# Side-chain chemistry at the interface with a SnoaL-like domain

A surface that mixes nonpolar and charged groups poses a double problem: a binder must cover the hydrocarbon without stranding charges away from water. The site considered here, on a bacterial SnoaL-like domain-containing protein, has this mixed character, and its partner is a helical minibinder of 76 residues. All structures are models, and every stated effect on binding is calculated rather than measured.

Target sequence: MVFQLLWTQAVVDPLGEMVARNFVDHLANRDLDRTTALLSAKVNFDGKVVEGEEARSAFLQRTFAAHPASIRFSRVTVMTGPQAVARFGRPPARLGTLNLDRALVVLARRKIGGLVLVLEEEDRIPGRWRVVALTD

Starting binder sequence: MEDEKFEEIKRALRSLVEKVSKESKGKSKEEKEEIILKLVESVLDVLDIVDLSPDDAEKLLSDFLSKIEEIFEEDQ

Computed backbone of the complex, before any changes:
Amino acid sequence: MVFQLLWTQAVVDPLGEMVARNFVDHLANRDLDRTTALLSAKVNFDGKVVEGEEARSAFLQRTFAAHPASIRFSRVTVMTGPQAVARFGRPPARLGTLNLDRALVVLARRKIGGLVLVLEEEDRIPGRWRVVALTD
Amino acid sequence: MEDEKFEEIKRALRSLVEKVSKESKGKSKEEKEEIILKLVESVLDVLDIVDLSPDDAEKLLSDFLSKIEEIFEEDQ
Repeated sequence: MVFQLLWTQAVVDPLGEMVARNFVDHLANRDLDRTTALLSAKVNFDGKVVEGEEARSAFLQRTFAAHPASIRFSRVTVMTGPQAVARFGRPPARLGTLNLDRALVVLARRKIGGLVLVLEEEDRIPGRWRVVALTD
Repeated sequence: MEDEKFEEIKRALRSLVEKVSKESKGKSKEEKEEIILKLVESVLDVLDIVDLSPDDAEKLLSDFLSKIEEIFEEDQ
């Protein structure tokens, strides 16, 4: 019983983790098309909500242009939303409404600073994990 | 493709099918058909996301479709 309860509360969805790690890899490689493909239709970029494929791609393209040095992440940690809240508290209000009970939270560390991602199953379609919020 | 990546994807897809199968118990035939369509859509989405050879993608899709038939036909 106790081991099952701990496992249930700590279990990161394997497909969600795979999508999260692929997104981080694509971002690090500055792969615009593959990174954009893993964004939700409506994404909160550090308080700015961007909607539509062209707008999301354009936002990433401007972001890559503003950071011409390659992005390297030394450590990527994937947590459930409840795990992340327990460890770090609730996210900033500028990220808007998040369904943390069903979400994954990713901390991707850089040499200086880091990146926080939130992923959810888009349209509540099982297995359709997408990045809904991104902040550094 | 690395054998560990292939097996990881396979396990993730099987976990998805099992989760959806559990959630579909007791639903009508029409509801189950809609669930299956969404599940197929999700798997095709996953296969598009991962960088697989055509042979590996075909193997994973075949395994998935077999699992769908096995699980959902038992409810008929």

On the target, helical residues Pro14, Leu15, Met18, Val19 and Leu38 offer nonpolar surface, as do Ile125 and Pro126 in a loop. Asp13, Glu121 and several arginines supply charge. All mutations are in the binder, and each mutant is built from and compared with the reference, the best design so far.

## 1. Mutant p.Glu41Tyr

The mutation p.Glu41Tyr is predicted to be tolerated. Binder Glu41, in helix 2, only grazes target Arg128, and tyrosine finds no lasting partner. Little is lost or gained, and the starting design remains the reference.

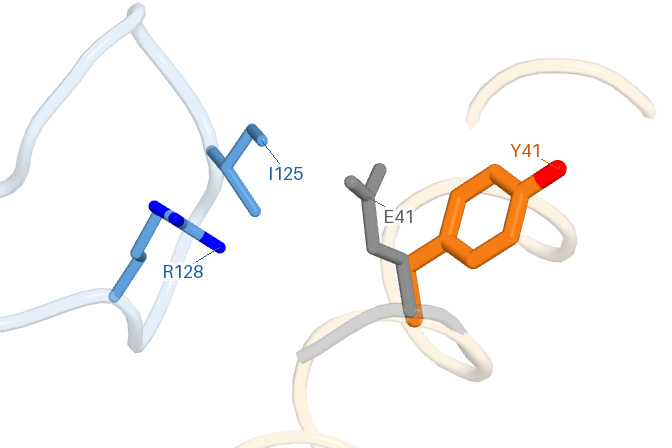
The p.Glu41Tyr site beside target Ile125 and Arg128, with the old side chain gray, the new one orange and target residues blue. In every panel, a dashed line is a polar contact in that particular model; some don't hold up in repeat predictions, and the text doesn't count them.

## 2. Mutant p.Leu16Tyr, p.Lys38Tyr

Together, p.Leu16Tyr and p.Lys38Tyr rank far lower. Binder Leu16, in helix 1, lies against target Leu15, Pro126 and Gly127, whereas Lys38 in helix 2 merely brushes target Ile125. The mutant cannot be placed reliably on the target. Disturbing the more engaged leucine is a plausible cause, but the two effects are not separated.

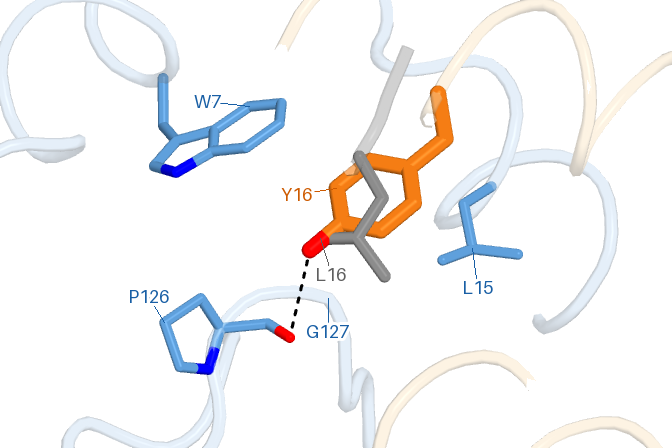
Close-up of p.Leu16Tyr with target Trp7, Leu15, Pro126 and Gly127.

## 3. Mutant p.Ala12Gly

With p.Ala12Gly, the predicted effect is neutral. Removing this methyl group from helix 1 loosens contact with target Pro14 and Leu15, while binder Leu13 now reaches Leu15 and may compensate. Alanine stays in the reference.

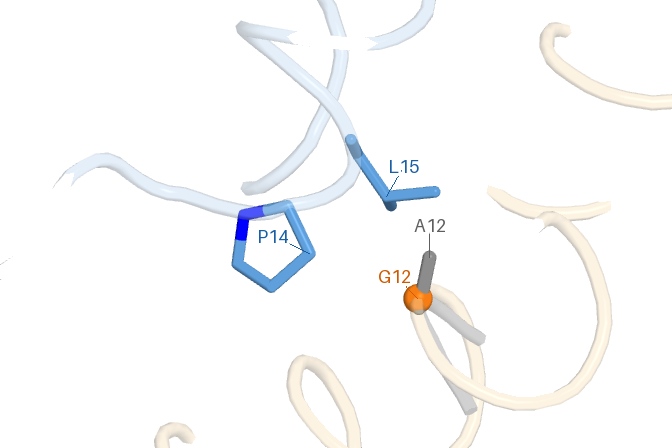
Position of p.Ala12Gly relative to target Pro14 and Leu15.

## 4. Mutant p.Leu16Val, p.Lys38Glu

Combining p.Leu16Val with p.Lys38Glu is predicted to be severely damaging, and no dependable binding geometry emerges. Valine is shorter than leucine and less suited to a helix, so it may fail to reach target Pro126 and Gly127. The simultaneous charge reversal near target Ile125 leaves that inference open.

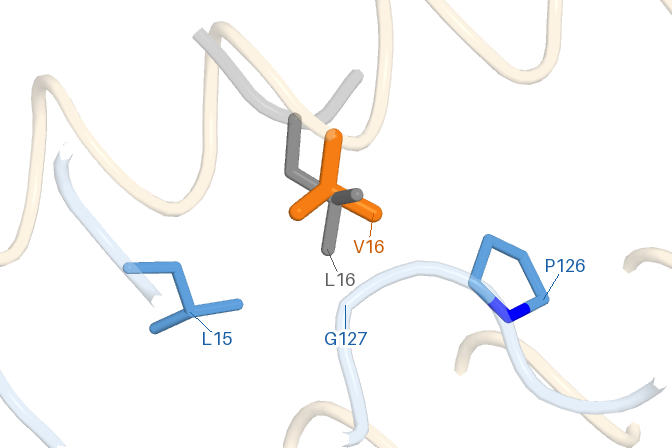
Close-up of p.Leu16Val with target Leu15, Pro126 and Gly127.

## 5. Mutant p.Ala12Leu, p.Leu16Tyr

The pair p.Ala12Leu and p.Leu16Tyr is expected to hurt greatly. These residues sit one turn apart on helix 1, and both originally touch target Leu15. Enlarging them together could crowd that surface, although the mutant's orientation is too uncertain to locate a clash.

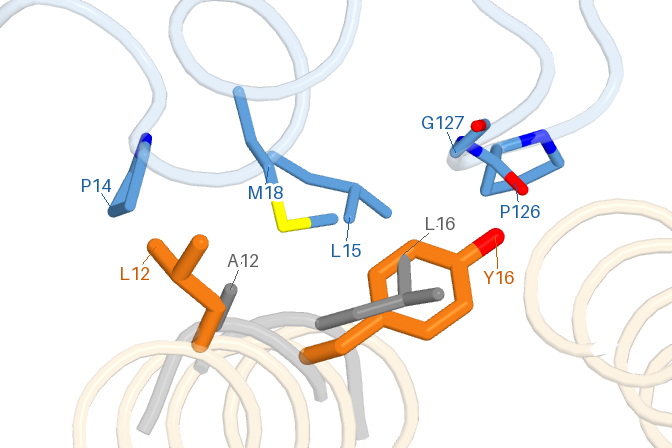
The p.Ala12Leu, p.Leu16Tyr mutant laid onto the earlier design's pose, with target Pro14, Leu15, Met18, Pro126 and Gly127.

## 6. Mutant p.Ala12Phe

On its own, p.Ala12Phe is predicted to destabilize the complex strongly. Alanine fits against target Pro14 and Leu15, but phenylalanine leaves no credible docked arrangement. Since glycine is tolerated, the likely constraint is size: helix 1 seems to pass too close to the target here to admit a ring.

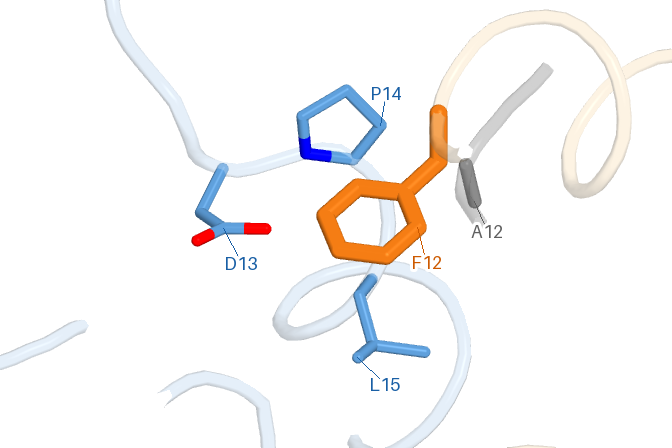
The p.Ala12Phe site with target Asp13, Pro14 and Leu15.

## 7. Mutant p.Val50Phe

The mutation p.Val50Phe is predicted to be highly advantageous. Binder Val50, at the end of helix 2, contacts only target Met18, whereas phenylalanine extends to Val19 and Asn22 as well. The broad ring probably covers surface that valine leaves exposed.

Elsewhere, binder Glu8, Lys38 and Glu41 settle against target Met18, Pro126 and Ile125, respectively. Binder Leu16 parts from target Leu15, and binder Lys19 loses its salt bridge to target Glu121. This mutant becomes the reference.

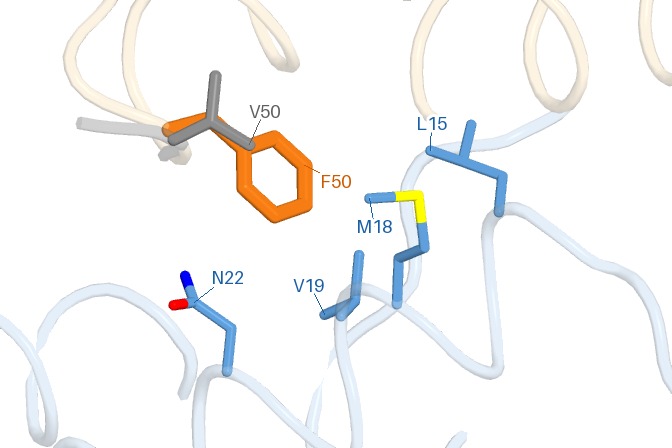
Close-up of p.Val50Phe with target Leu15, Met18, Val19 and Asn22.

## 8. Mutant p.Phe50His

The p.Phe50His mutant ranks much lower. Histidine still meets target Met18 and forms a hydrogen bond to Asn22, but it gives up Val19. A hydrogen bond from the backbone of binder Ile49 to Asn22 also disappears. A smaller, polar ring appears to be a poor substitute for phenylalanine on this largely nonpolar patch.

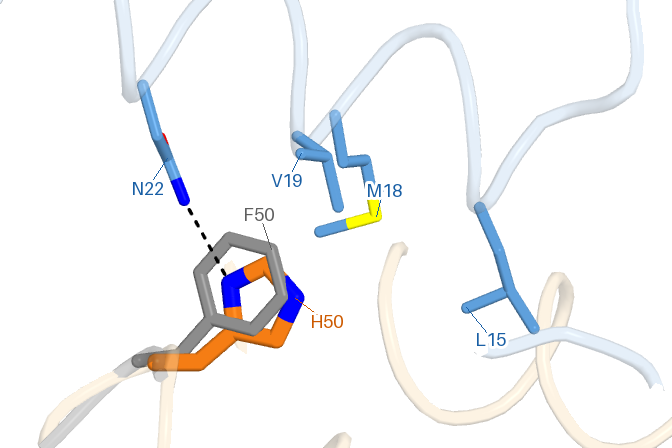
The p.Phe50His site with target Leu15, Met18, Val19 and Asn22.

## 9. Mutant p.Glu8Arg, p.Phe50Met

For p.Glu8Arg with p.Phe50Met, the predicted effect is strongly negative. In helix 1, arginine abandons the contact that Glu8 makes with target Met18. Methionine, like the original valine, touches Met18 but misses Val19 and Asn22. This is consistent with a preference for a broad nonpolar ring, though either mutation could contribute to the loss.

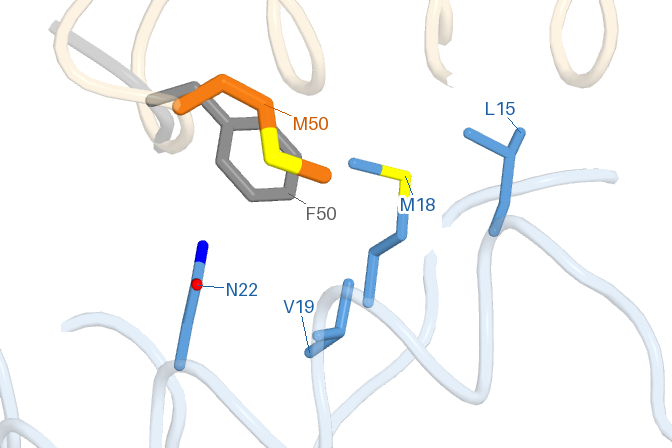
Close-up of p.Phe50Met with target Leu15, Met18, Val19 and Asn22.

## 10. Mutant p.Lys19Arg, p.Asp51Glu

Jointly, p.Lys19Arg and p.Asp51Glu are predicted to stabilize the complex. In helix 1, binder Lys19 pairs with target Asp13 alone, while arginine also bridges to Glu121, despite approaching the positive charge of target Arg102. In the loop after helix 2, Glu51 preserves the salt bridge of Asp51 to target Arg34. The backbone hydrogen bond from binder Ile49 to target Asn22 is lost.

Arginine's wide guanidinium group suits neighbouring carboxylates, but neither mutation is tested alone. Both pass into the new reference.

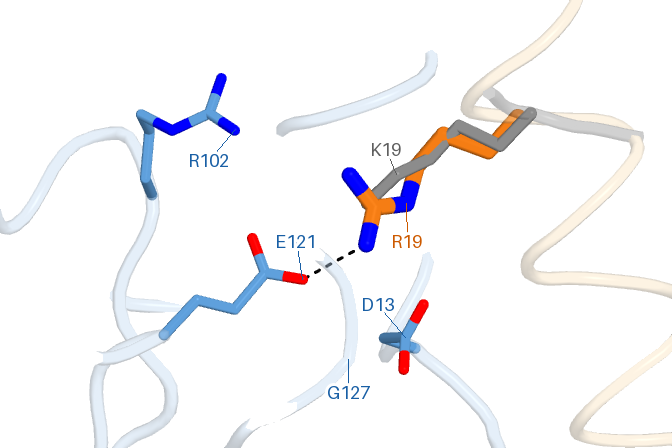
The p.Lys19Arg site with target Asp13, Arg102, Glu121 and Gly127.

## 11. Mutant p.Ser15His

Introducing p.Ser15His leaves the ranking essentially unchanged. Serine and histidine both rest against target Pro14, suggesting that this helix 1 position has room for a larger group but gains nothing from it. Serine is retained.

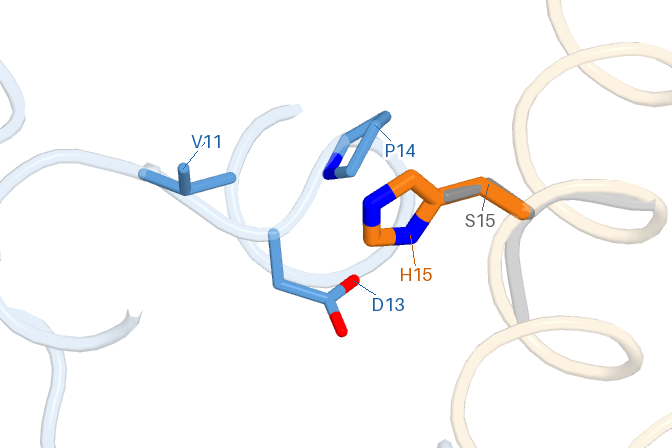
Close-up of p.Ser15His with target Val11, Asp13 and Pro14.

## 12. Mutant p.Ala12Met, p.Leu16Tyr

The combination of p.Ala12Met and p.Leu16Tyr is predicted to be very damaging. Binder Ala12 adjoins target Pro14 and Leu15, and binder Leu16 adjoins Pro126 and Gly127, but the mutant has no trustworthy placement. Crowding is again plausible, even with flexible methionine. Because Tyr16 always appears with another mutation, its own cost remains unknown.

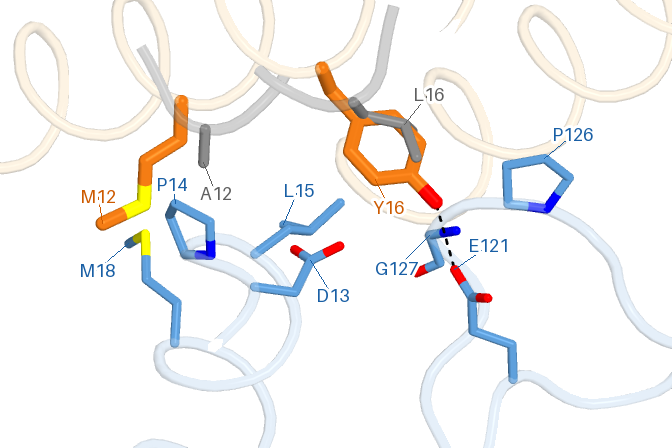
Close-up of p.Ala12Met and p.Leu16Tyr with target residues including Pro14, Leu15, Pro126 and Gly127.

## 13. Mutant p.Leu16Lys

The single mutation p.Leu16Lys ranks lower. Lysine keeps contact with target Gly127 but leaves Pro126, and it forms salt bridges with Asp13 and Glu121 while binder Arg19 loses both. The new charge thus seems to displace an existing partner at the expense of nonpolar contact. As with the other replacements here, leucine's fit against the target loop appears hard to reproduce.

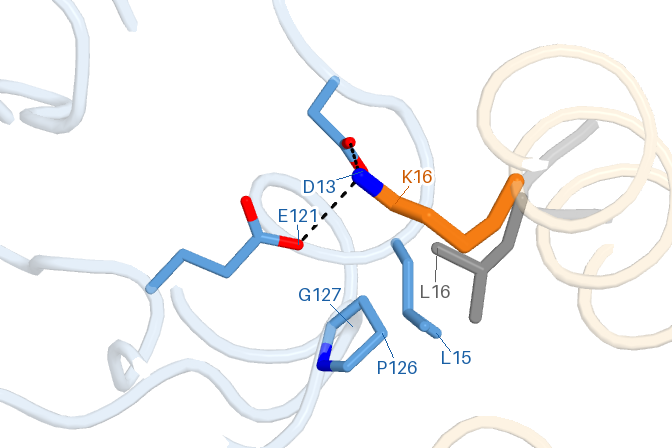
The p.Leu16Lys site with target Asp13, Leu15, Glu121, Pro126 and Gly127.

## 14. Mutant p.Ala12Thr, p.Ser42Leu

Pairing p.Ala12Thr with p.Ser42Leu is expected to hurt substantially. Threonine maintains contact with target Pro14 and Leu15. In helix 2, leucine trades the hydrogen bond between Ser42 and the backbone of target Pro126 for contact with Leu15, Ile125, Gly127 and Arg128.

Meanwhile, binder Leu16 separates from target Gly127, and binder Arg19 from target Glu121. Added bulk may shift the binder, but which mutation is responsible is unresolved.

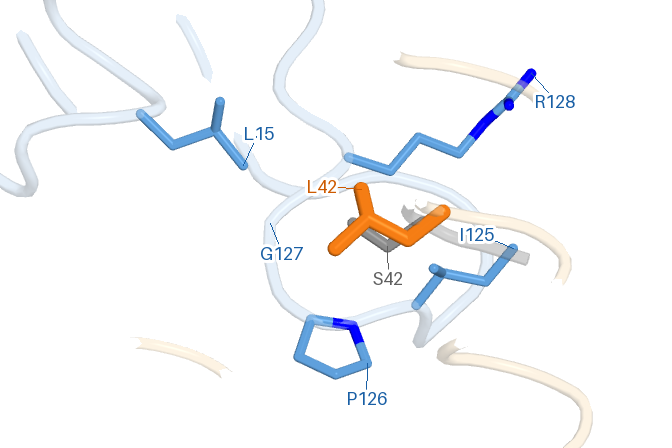
Close-up of p.Ser42Leu with target Leu15, Ile125, Pro126, Gly127 and Arg128.

## 15. Mutant p.Ser66Lys

No appreciable effect is predicted for p.Ser66Lys. Neither side chain at this helix 3 position engages the target, so the added charge has no partner across the interface. The reference stands.

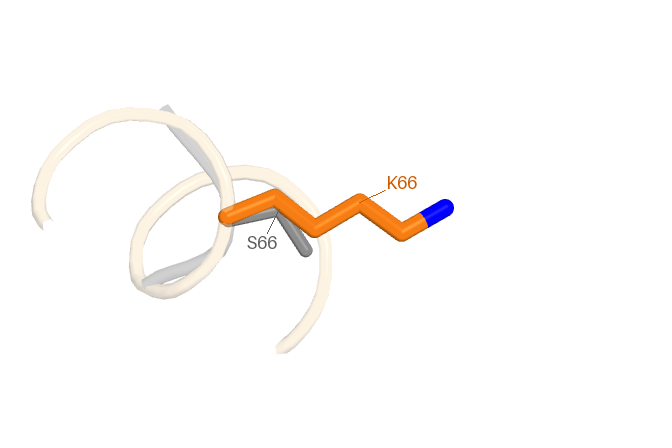
The p.Ser66Lys site, with no target residue near enough to be drawn.

## 16. Mutant p.Arg11Tyr

The p.Arg11Tyr mutant ranks about level with the reference and is not adopted. Binder Arg11, in helix 1, has no steady partner, whereas tyrosine leans on target Pro14. Binder Phe50 also regains target Val19, a contact absent from the current reference. Aromatic rings often associate with proline, but these added contacts do not account for the unchanged ranking.

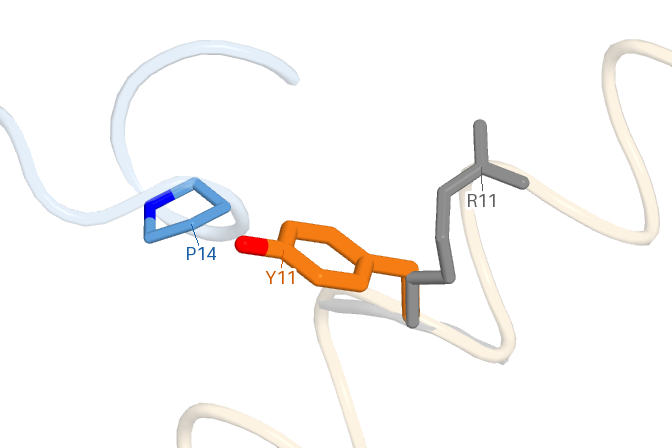
Close-up of p.Arg11Tyr with target Pro14.

## 17. Mutant p.Asp3Glu, p.Lys38Glu

The mutations p.Asp3Glu and p.Lys38Glu are predicted to be tolerated together, though neither is kept. Position 3, in helix 1, makes no sustained target contact. Glu38 stays against target Pro126 and removes the like-charge pairing of Lys38 with target Arg124, while binder Glu41 loses target Ile125. This tolerance points toward Val16 as the liability in mutant 4, although the backgrounds differ.

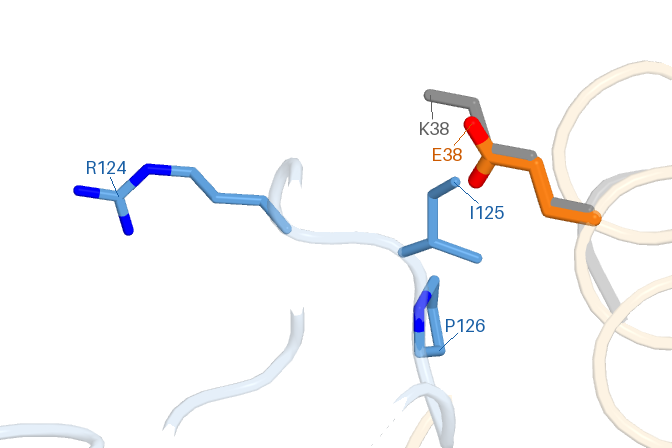
The p.Lys38Glu site with target Arg124, Ile125 and Pro126.

## 18. Mutant p.Glu74Lys

For p.Glu74Lys, the predicted effect is negligible. This helix 3 residue lies away from the target with either charge, so the reversal alters no interface contact. Glutamate remains in place.

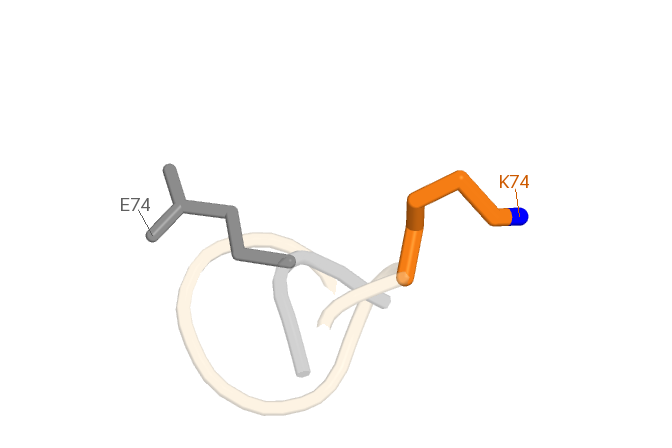
The p.Glu74Lys site, with no target residue close enough to be shown.

## 19. Mutant p.Ser42Ile, p.Leu47Ile

Together, p.Ser42Ile and p.Leu47Ile are expected neither to help nor to hurt, and the reference is retained. Ile42 exchanges serine's hydrogen bond to the target Pro126 backbone for contact with Gly127 and Arg128. Position 47, also in helix 2, stays out of the interface. The hydrogen bond therefore seems replaceable, and its loss alone is unlikely to explain mutant 14.

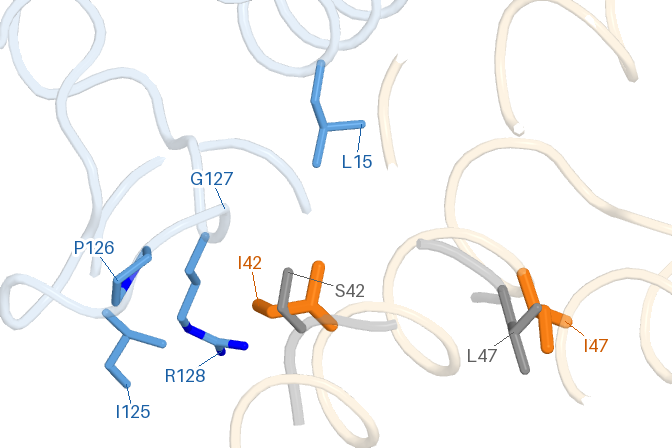
Close-up of p.Ser42Ile and p.Leu47Ile with target Leu15, Ile125, Pro126, Gly127 and Arg128.

## The final design and the preferences of the target

The best design overall is mutant 10, which carries p.Lys19Arg, p.Val50Phe and p.Asp51Glu. It ranks far above the starting design, and its interface is modelled with confidence.

Final binder sequence: MEDEKFEEIKRALRSLVERVSKESKGKSKEEKEEIILKLVESVLDVLDIFELSPDDAEKLLSDFLSKIEEIFEEDQ

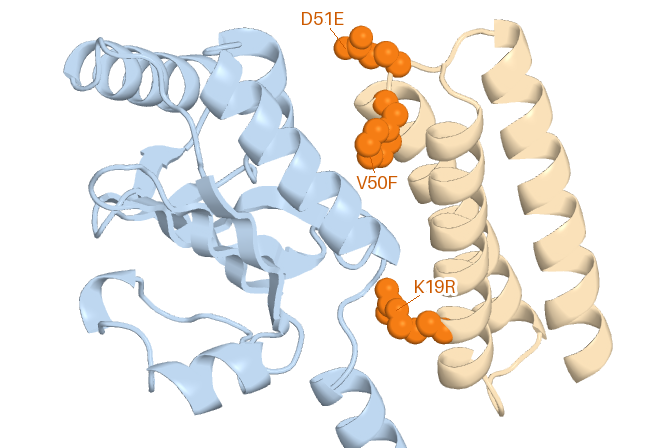
The whole final complex, with the target pale blue, the binder pale orange and side chains that differ from the start as orange spheres.

The predictions favor a broad nonpolar ring at binder position 50, against target Met18 and Asn22, with phenylalanine the best residue tried. They also favor leucine at position 16, against target Pro126 and Gly127, and a small residue at position 12, beside Pro14 and Leu15. Binder Ile9, Val20, Val46 and Ile49 complete the modelled nonpolar face, although they are never varied.

Around this face, the favored design uses complementary charges. Binder Arg19 meets target Asp13 and Glu121, Glu51 meets target Arg34, and the untested Asp45 meets target Arg130. The predicted benefit of Arg19 and Glu51 is established only for the pair.

The predictions argue against bulk at position 12, a competing positive charge at position 16, and a small or polar residue at position 50. Positions 11, 15, 38 and 41 accept some variation, as does helix 3, but extra contacts or altered charges there bring no expected gain in binding.